Interviewer: A phenylalanine sits among leucines on the strands of our target, a peptidase S26 domain-containing protein from Alphaproteobacteria.

The target sequence is: MSDPVVIPLSAVASQTVLVPLSSQSIQLDIAQLATGLFMNITLNGTLVMAGVLCQDRTWIVRKSYFGLPGDLVFVDTMGTDDPDYSGLGKRYLLYYQEGQNV

The starting minibinder, 91 residues long, is: GRRRGNGQYYYSKEYVNKVDREDILDGLSRYLTPEMIEWQAKKLYAKILLIFLRFVKELPLYKKNPEIRKAARRAIRELAKELPEAKELLQ

The predicted pose of the binder on its target:
């Protein structure tokens, strides 16, 4: 299992991030709504998940049959809070762990 | 402990099976709000948005919550301008 990769995010209420992970083209749409921070995930141009609530230390994809050979997880570096937009990229880090999703 | 189920839904050409459908409906039933519908209407491609709105209409929440129904019907009307098959969701 390789080292986790930090996905750089901006501390803004809405963003789209295009990042290569495991030789795949990954698009993340991330938005702060009144009820939490939510994510859509597009793998190689095909939407695989949408409307996922982002939670501290909680794996996001959790299903291997989408073709992503890993998973995504937010970590609160200062506690155990679920991420919000104002702390993205500093307090709340998004990691990709290749090999997660056995 | 931490909450299970995180509001997720998904669409894949290969996953048209009973289990994936139930996962989508379960996720939507937990976290769907009018704001979520509005956000997805801005982000999802037209054909994917149609599928999302079909699932929204299947939820007991759609029948029970007038604000969900109002947001969904607005999104359906806008979608129907570009994708005529969406008109069936207004029936």
């Amino acid at each position: 299992m390789s080292d986790p990769v930090v996905i750089p995010l901006s501390a803004v209420a809405s963003q789209t991030v295009l990042v290569p992970l495991s030789s795949q083209s990954i698009q993340l749409d991330i938005a702060q709504l009144a009820t939490g921070l939510f994510m859509n995930i597009t793998l190689n141009g095909t939407l695989v998940m949408a409307g996922v609530l982002c939670q501290d230390r909680t794996w996001i994809v959790r299903k291997s049959y989408f073709g992503l050979p890993g998973d995504l997880v937010f970590v609160d570096t200062m506690g155990t809070d679920d991420p919000d937009y104002s702390g993205l990229g500093k307090r709340y880090l998004l990691y990709y762990q290749e090999g997660q999703n056995v | 402990g931490r909450r299970r189920g995180n509001g997720q839904y998904y669409y894949s050409k290969e996953y048209v099976n009973k289990v994936d459908r139930e996962d989508i409906l379960d996720g939507l039933s937990r976290y769907l709000t009018p704001e979520m519908i509005e956000w997805q209407a801005k982000k999802l491609y037209a054909k994917i948005l149609l599928i999302f709105l079909r699932f929204v209409k299947e939820l007991p929440l759609y029948k029970k919550n007038p604000e969900i129904r109002k947001a969904a019907r607005r999104a359906i009307r806008e979608l129907a301008k570009e994708l005529p098959e969406a008109k069936e969701l207004l029936q």

What kind of evidence do we have?

Designer: All structures and effects on binding here are computed predictions, with no laboratory measurement behind them.

Interviewer: What happens with Y9L, E35Y and K43H together?

Designer: The binder's loop residue Tyr9 grazes target Met49 and Ala50. In its second helix, Glu35 rests against target Leu33 and hydrogen-bonds to the Ala34 backbone, while Lys43 hydrogen-bonds to target Thr16 and forms a salt bridge with Asp29. The variant ranks far lower, with no reliable placement. Losing those polar links may matter, but no single replacement can be blamed.

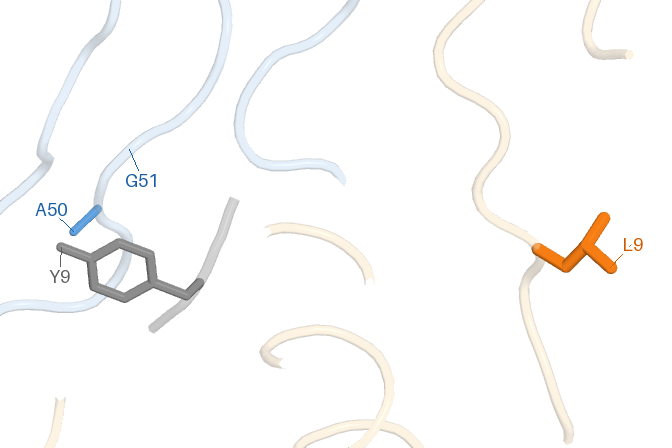
Y9L overlaid on the earlier pose, with the old side chain gray, the new one orange, and target Ala50 and Gly51 blue. These views use one predicted model apiece and draw its polar contacts as dashes; the text counts only contacts that most of the models share.

Interviewer: And E35P alone?

Designer: This replaces the same glutamate beside target Leu33 and Ala34. The predicted loss is large, and the binder's position becomes uncertain. Proline cannot supply a hydrogen bond like the old one, which may be why.

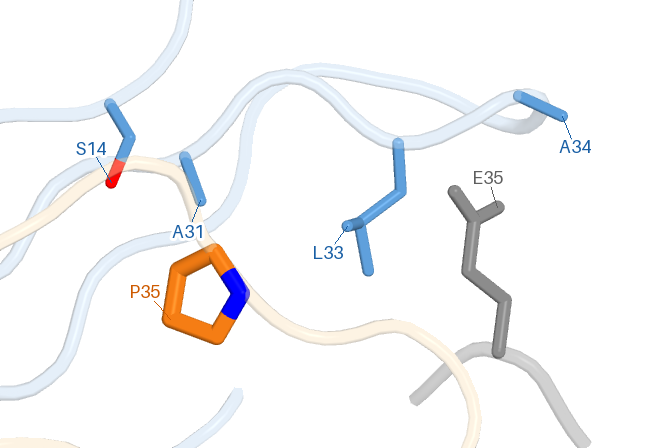
E35P on the earlier pose, near target Leu33 and Ala34.

Interviewer: What about W39Q?

Designer: Trp39, in the binder's second helix, lies across target Asp29, Ala31, Leu33, Phe38, Met39 and Asn40. Glutamine is predicted to be strongly deleterious, leaving no dependable complex. It probably cannot cover that patch as the broad indole ring does.

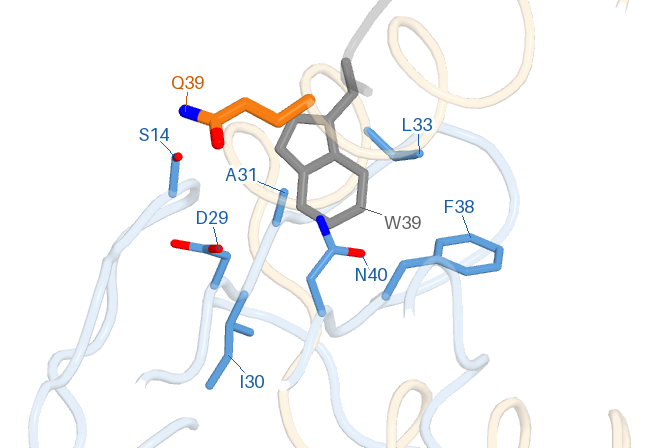
W39Q on the earlier pose, with target residues including Ala31, Leu33 and Phe38.

Interviewer: How does Y45P fare?

Designer: Tyr45, in a binder loop, only brushes target Gly45. The variant ranks far higher and becomes the incumbent, the design that subsequent replacements build on. Pro45 has no persistent target contact, and binder Met36 loses its contact with target Gly51, so contacts don't explain the gain. Proline may stiffen the loop in a useful shape.

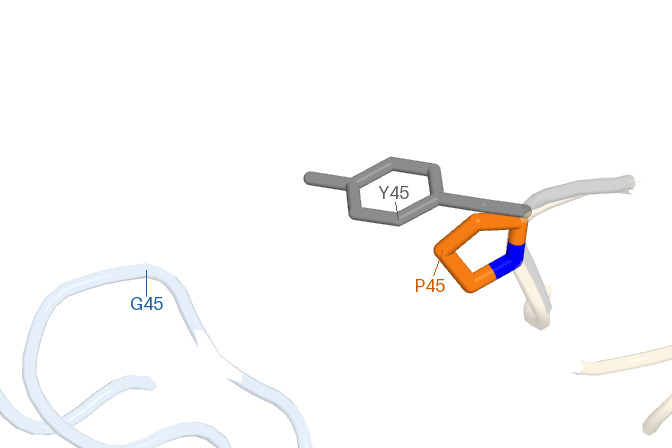
Y45P beside target Gly45.

Interviewer: What does I48S do?

Designer: Ile48, in the binder's third helix, leans on target Leu47. Serine brings a predicted gain and is kept. It only skims Leu47, but binder Tyr15 now meets target Val48 and Phe66. At target Tyr65, packing by binder Val19 appears and a hydrogen bond from binder Asp20 disappears. The smaller side chain may let the binder settle differently.

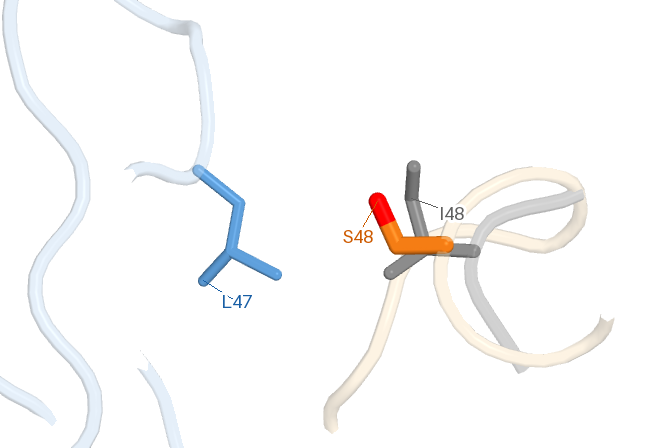
I48S beside target Leu47.

Interviewer: And E78D?

Designer: Glu78, in the binder's fifth helix, has no regular target partner. Shortening it is predicted to be neutral, so the incumbent stays. Aspartate likewise makes no lasting contact and preserves the charge.

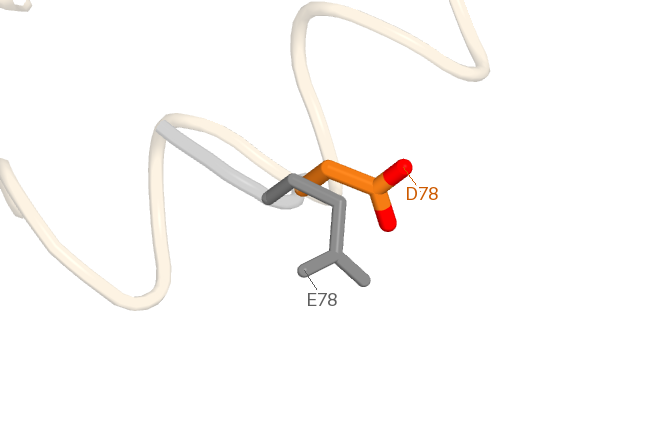
E78D, with no target residue near enough to draw.

Interviewer: What about Q8V?

Designer: The binder's loop residue Gln8 lightly touches the target strand from Met49 to Val52. The ranking hardly moves, and valine is not adopted. It grazes the same residues, suggesting that neither side chain contributes much.

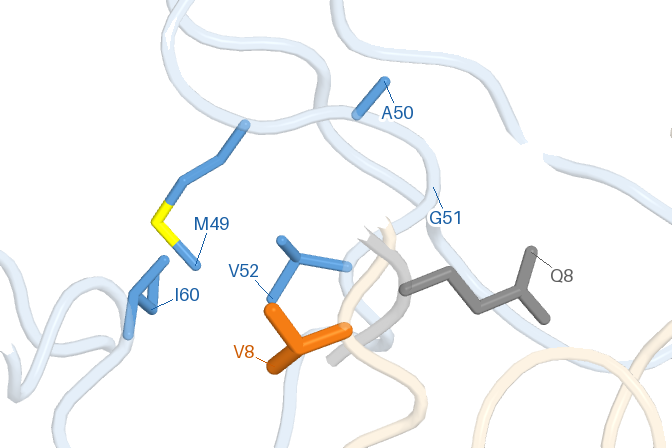
Q8V along target Met49, Ala50, Gly51 and Val52.

Interviewer: Suppose R4A, Y11F and Q40N come together?

Designer: In the binder's opening loop, Arg4 brushes target Arg62, and Tyr11 sits against target Val48 and Phe66. Gln40, in its second helix, hydrogen-bonds to target Asn40. A large predicted loss follows, without a trustworthy pose. Asparagine might be too short for that bond, though its effect isn't isolated.

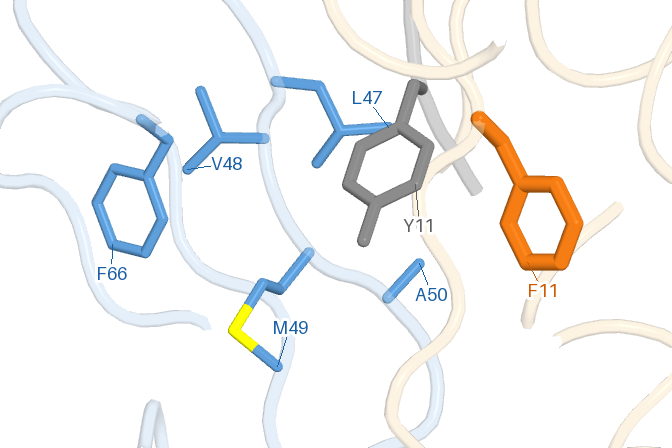
Y11F near target Val48, Ala50 and Phe66.

Interviewer: What does reversing a charge with R2E do?

Designer: The binder's loop residue Arg2 forms a salt bridge with target Asp82. The variant ranks about level with the incumbent, which stays. Glutamate finds no stable partner, so that bridge appears dispensable.

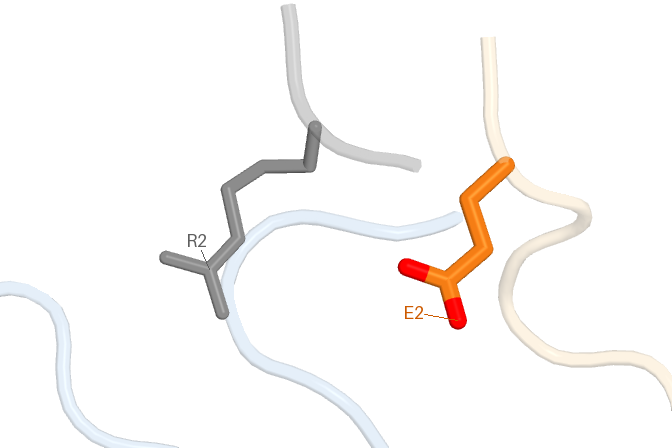
R2E with the old binder overlaid on the new pose and no target residue near enough to draw.

Interviewer: And R2H?

Designer: It removes the same bridging arginine, is also predicted to be neutral, and is not kept. Histidine holds no consistent contact, while binder Asp23 gains a salt bridge with target Lys63. Position 2 seems tolerant.

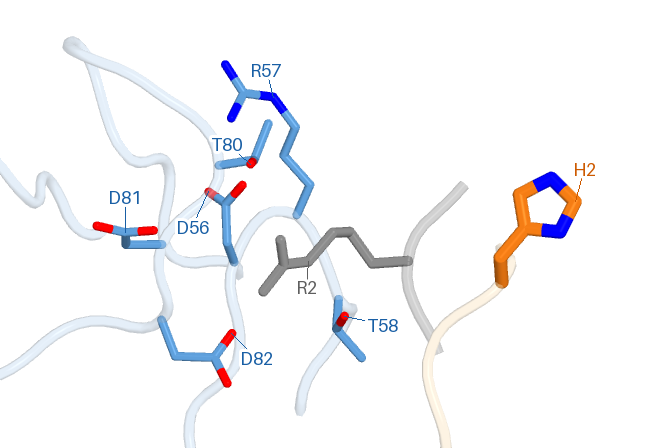
R2H near target residues including Thr58 and Asp82.

Interviewer: How about G5S, Q40G and K43Y?

Designer: The binder's loop residue Gly5 grazes target Arg62, while its Gln40 and Lys43 make polar links to target Asn40, Thr16 and Asp29. This variant ranks far lower and cannot be placed reliably. Glycine removes a hydrogen-bonding side chain and can loosen a helix, and tyrosine cannot form a salt bridge. Either could contribute, as could G5S.

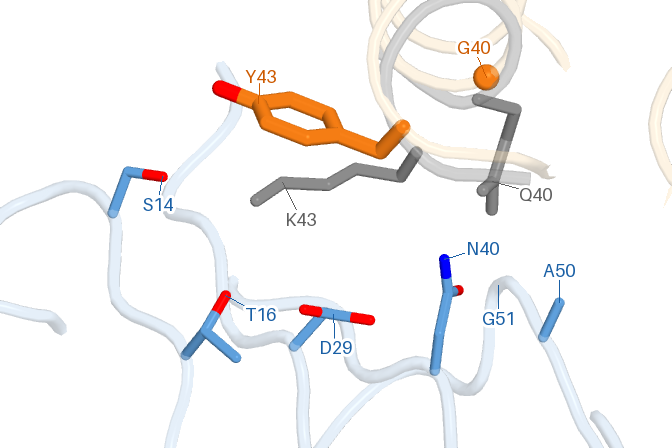
K43Y and Q40G on the earlier pose, near target Thr16, Asp29 and Asn40.

Interviewer: What comes of Y11F, R21K and E35D?

Designer: Binder Tyr11 contacts target Val48 and Phe66, Arg21 in the binder's first helix has no steady partner, and binder Glu35 engages target Leu33 and Ala34. The combination is predicted to be neutral and is set aside. Phe11 rests on target Ala50 instead, Asp35 preserves glutamate's contacts, and binder Trp39 adds target Ile30. Tolerance of Y11F here points toward Q40N or R4A in the earlier loss.

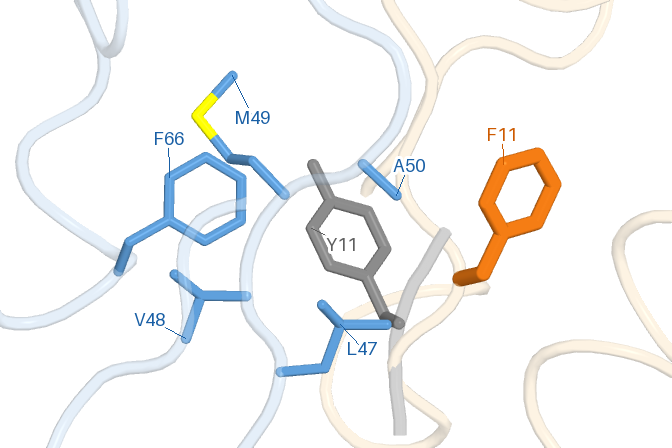
Y11F with target Val48, Met49, Ala50 and Phe66.

Interviewer: And E35D alongside K13E and E14K?

Designer: The binder's loop residues Lys13 and Glu14 lack regular target contacts, and Glu35 sits as before. This variant ranks higher and becomes the incumbent. Glu13 has no steady partner, Lys14 brushes target Thr46, and Asp35 retains target Leu33 and Ala34. Binder Tyr31 gains a backbone hydrogen bond to target Thr35, and binder Trp39 reaches target Ile30, while binder Val19 leaves target Tyr65. Since E35D also appears in a neutral variant, the charge swap may help, but nothing isolates it.

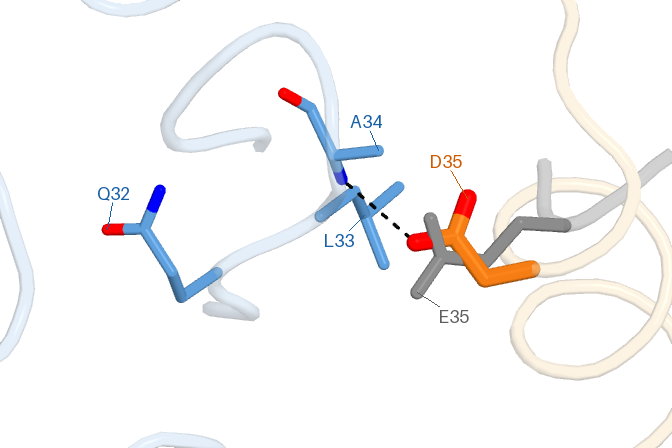
E35D beside target Gln32, Leu33 and Ala34.

Interviewer: What about R2W?

Designer: In this incumbent, Arg2 has no lasting target contact. The ranking is essentially unchanged, so arginine stays. Tryptophan lies against target Trp59, and binder Arg3 gains a hydrogen bond to target Thr58, but contacts from this tail apparently add little.

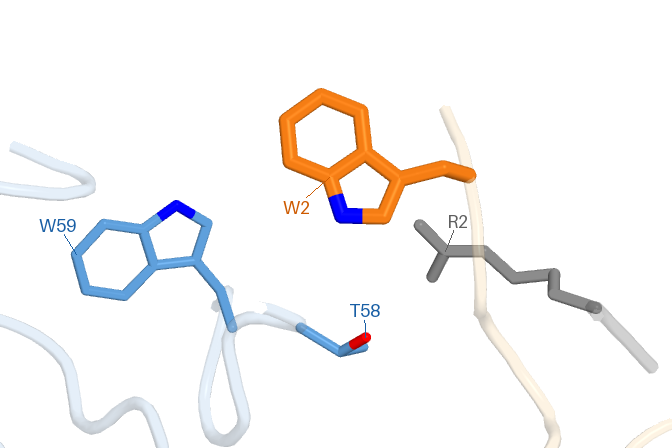
R2W near target Thr58 and Trp59, with the old binder overlaid on the new pose.

Interviewer: How does S12T compare?

Designer: The binder's loop residue Ser12 hydrogen-bonds to the backbone of target Leu47. Threonine is predicted to be neutral and is not carried forward. It nestles against target Leu47 and Val48, perhaps offsetting the lost bond.

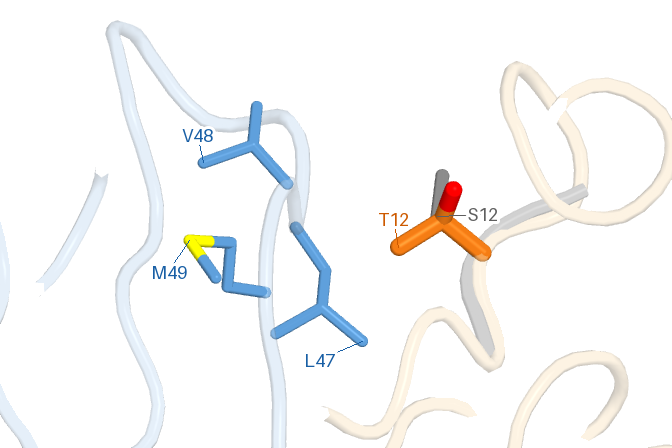
S12T beside target Leu47, Val48 and Met49.

Interviewer: And Y31F, D35L and M36Y?

Designer: Tyr31, in the binder's first helix, touches target Phe38 and Leu53 besides bonding to Thr35. In its second helix, Asp35 engages target Leu33 and Ala34, and Met36 covers target Leu33 and Phe38. The set is predicted to be strongly deleterious, with no convincing placement. Leucine's side chain cannot hydrogen-bond, and tyrosine at 36 may crowd the patch, but the three effects cannot be separated.

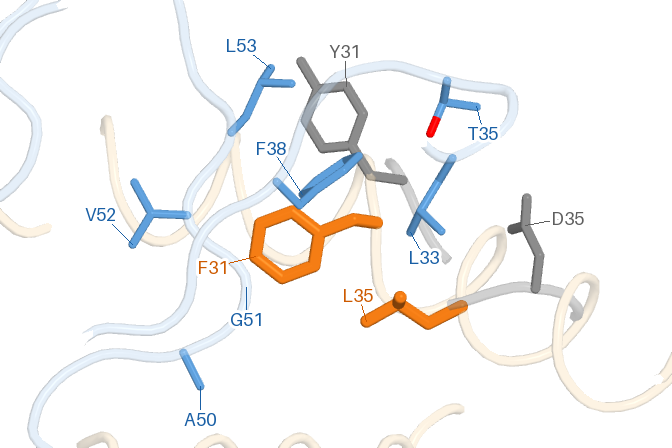
Y31F and D35L on the earlier pose, near target Leu33, Thr35, Phe38 and Leu53.

Interviewer: Which design ranks highest overall?

Designer: The one carrying Y45P, I48S, K13E, E14K and E35D. It ranks far higher than the start, with a confidently predicted interface.

Its sequence is: GRRRGNGQYYYSEKYVNKVDREDILDGLSRYLTPDMIEWQAKKLPAKSLLIFLRFVKELPLYKKNPEIRKAARRAIRELAKELPEAKELLQ

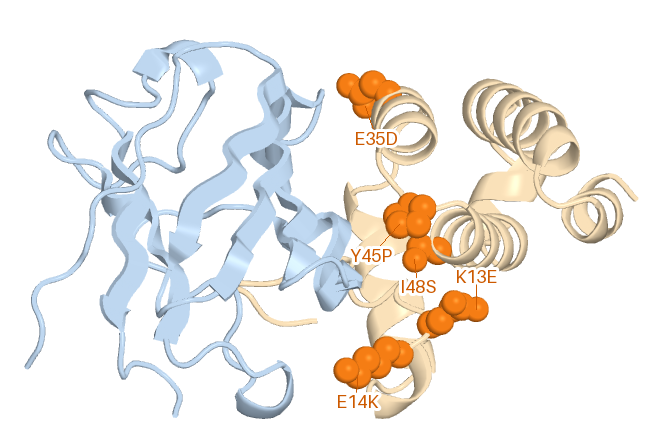
The whole final complex, with the target pale blue, the binder pale orange, and side chains that differ from the start as orange spheres.

Interviewer: So what does this target want from a binder?

Designer: The predictions favor hydrophobic cover around target Leu33 and Phe38, from binder Tyr31, Met36 and Trp39, with the most direct evidence for tryptophan. They favor keeping the binder's neighboring polar groups: aspartate or glutamate at 35, glutamine at 40 and lysine at 43, although evidence for the latter two comes from combined replacements.

The binder's loop from Tyr9 to Lys18 supplies aromatic packing and hydrogen bonds across target Leu47 to Ala50, Tyr65 and Phe66, and binder Leu44 also covers Leu47. Proline at binder position 45 and a small serine at 48 are favored despite little direct contact, while the replacements at 2, 8 and 78 make little difference. The predictions argue against glutamine at 39, proline at 35, and combinations that strip the second helix of its polar links.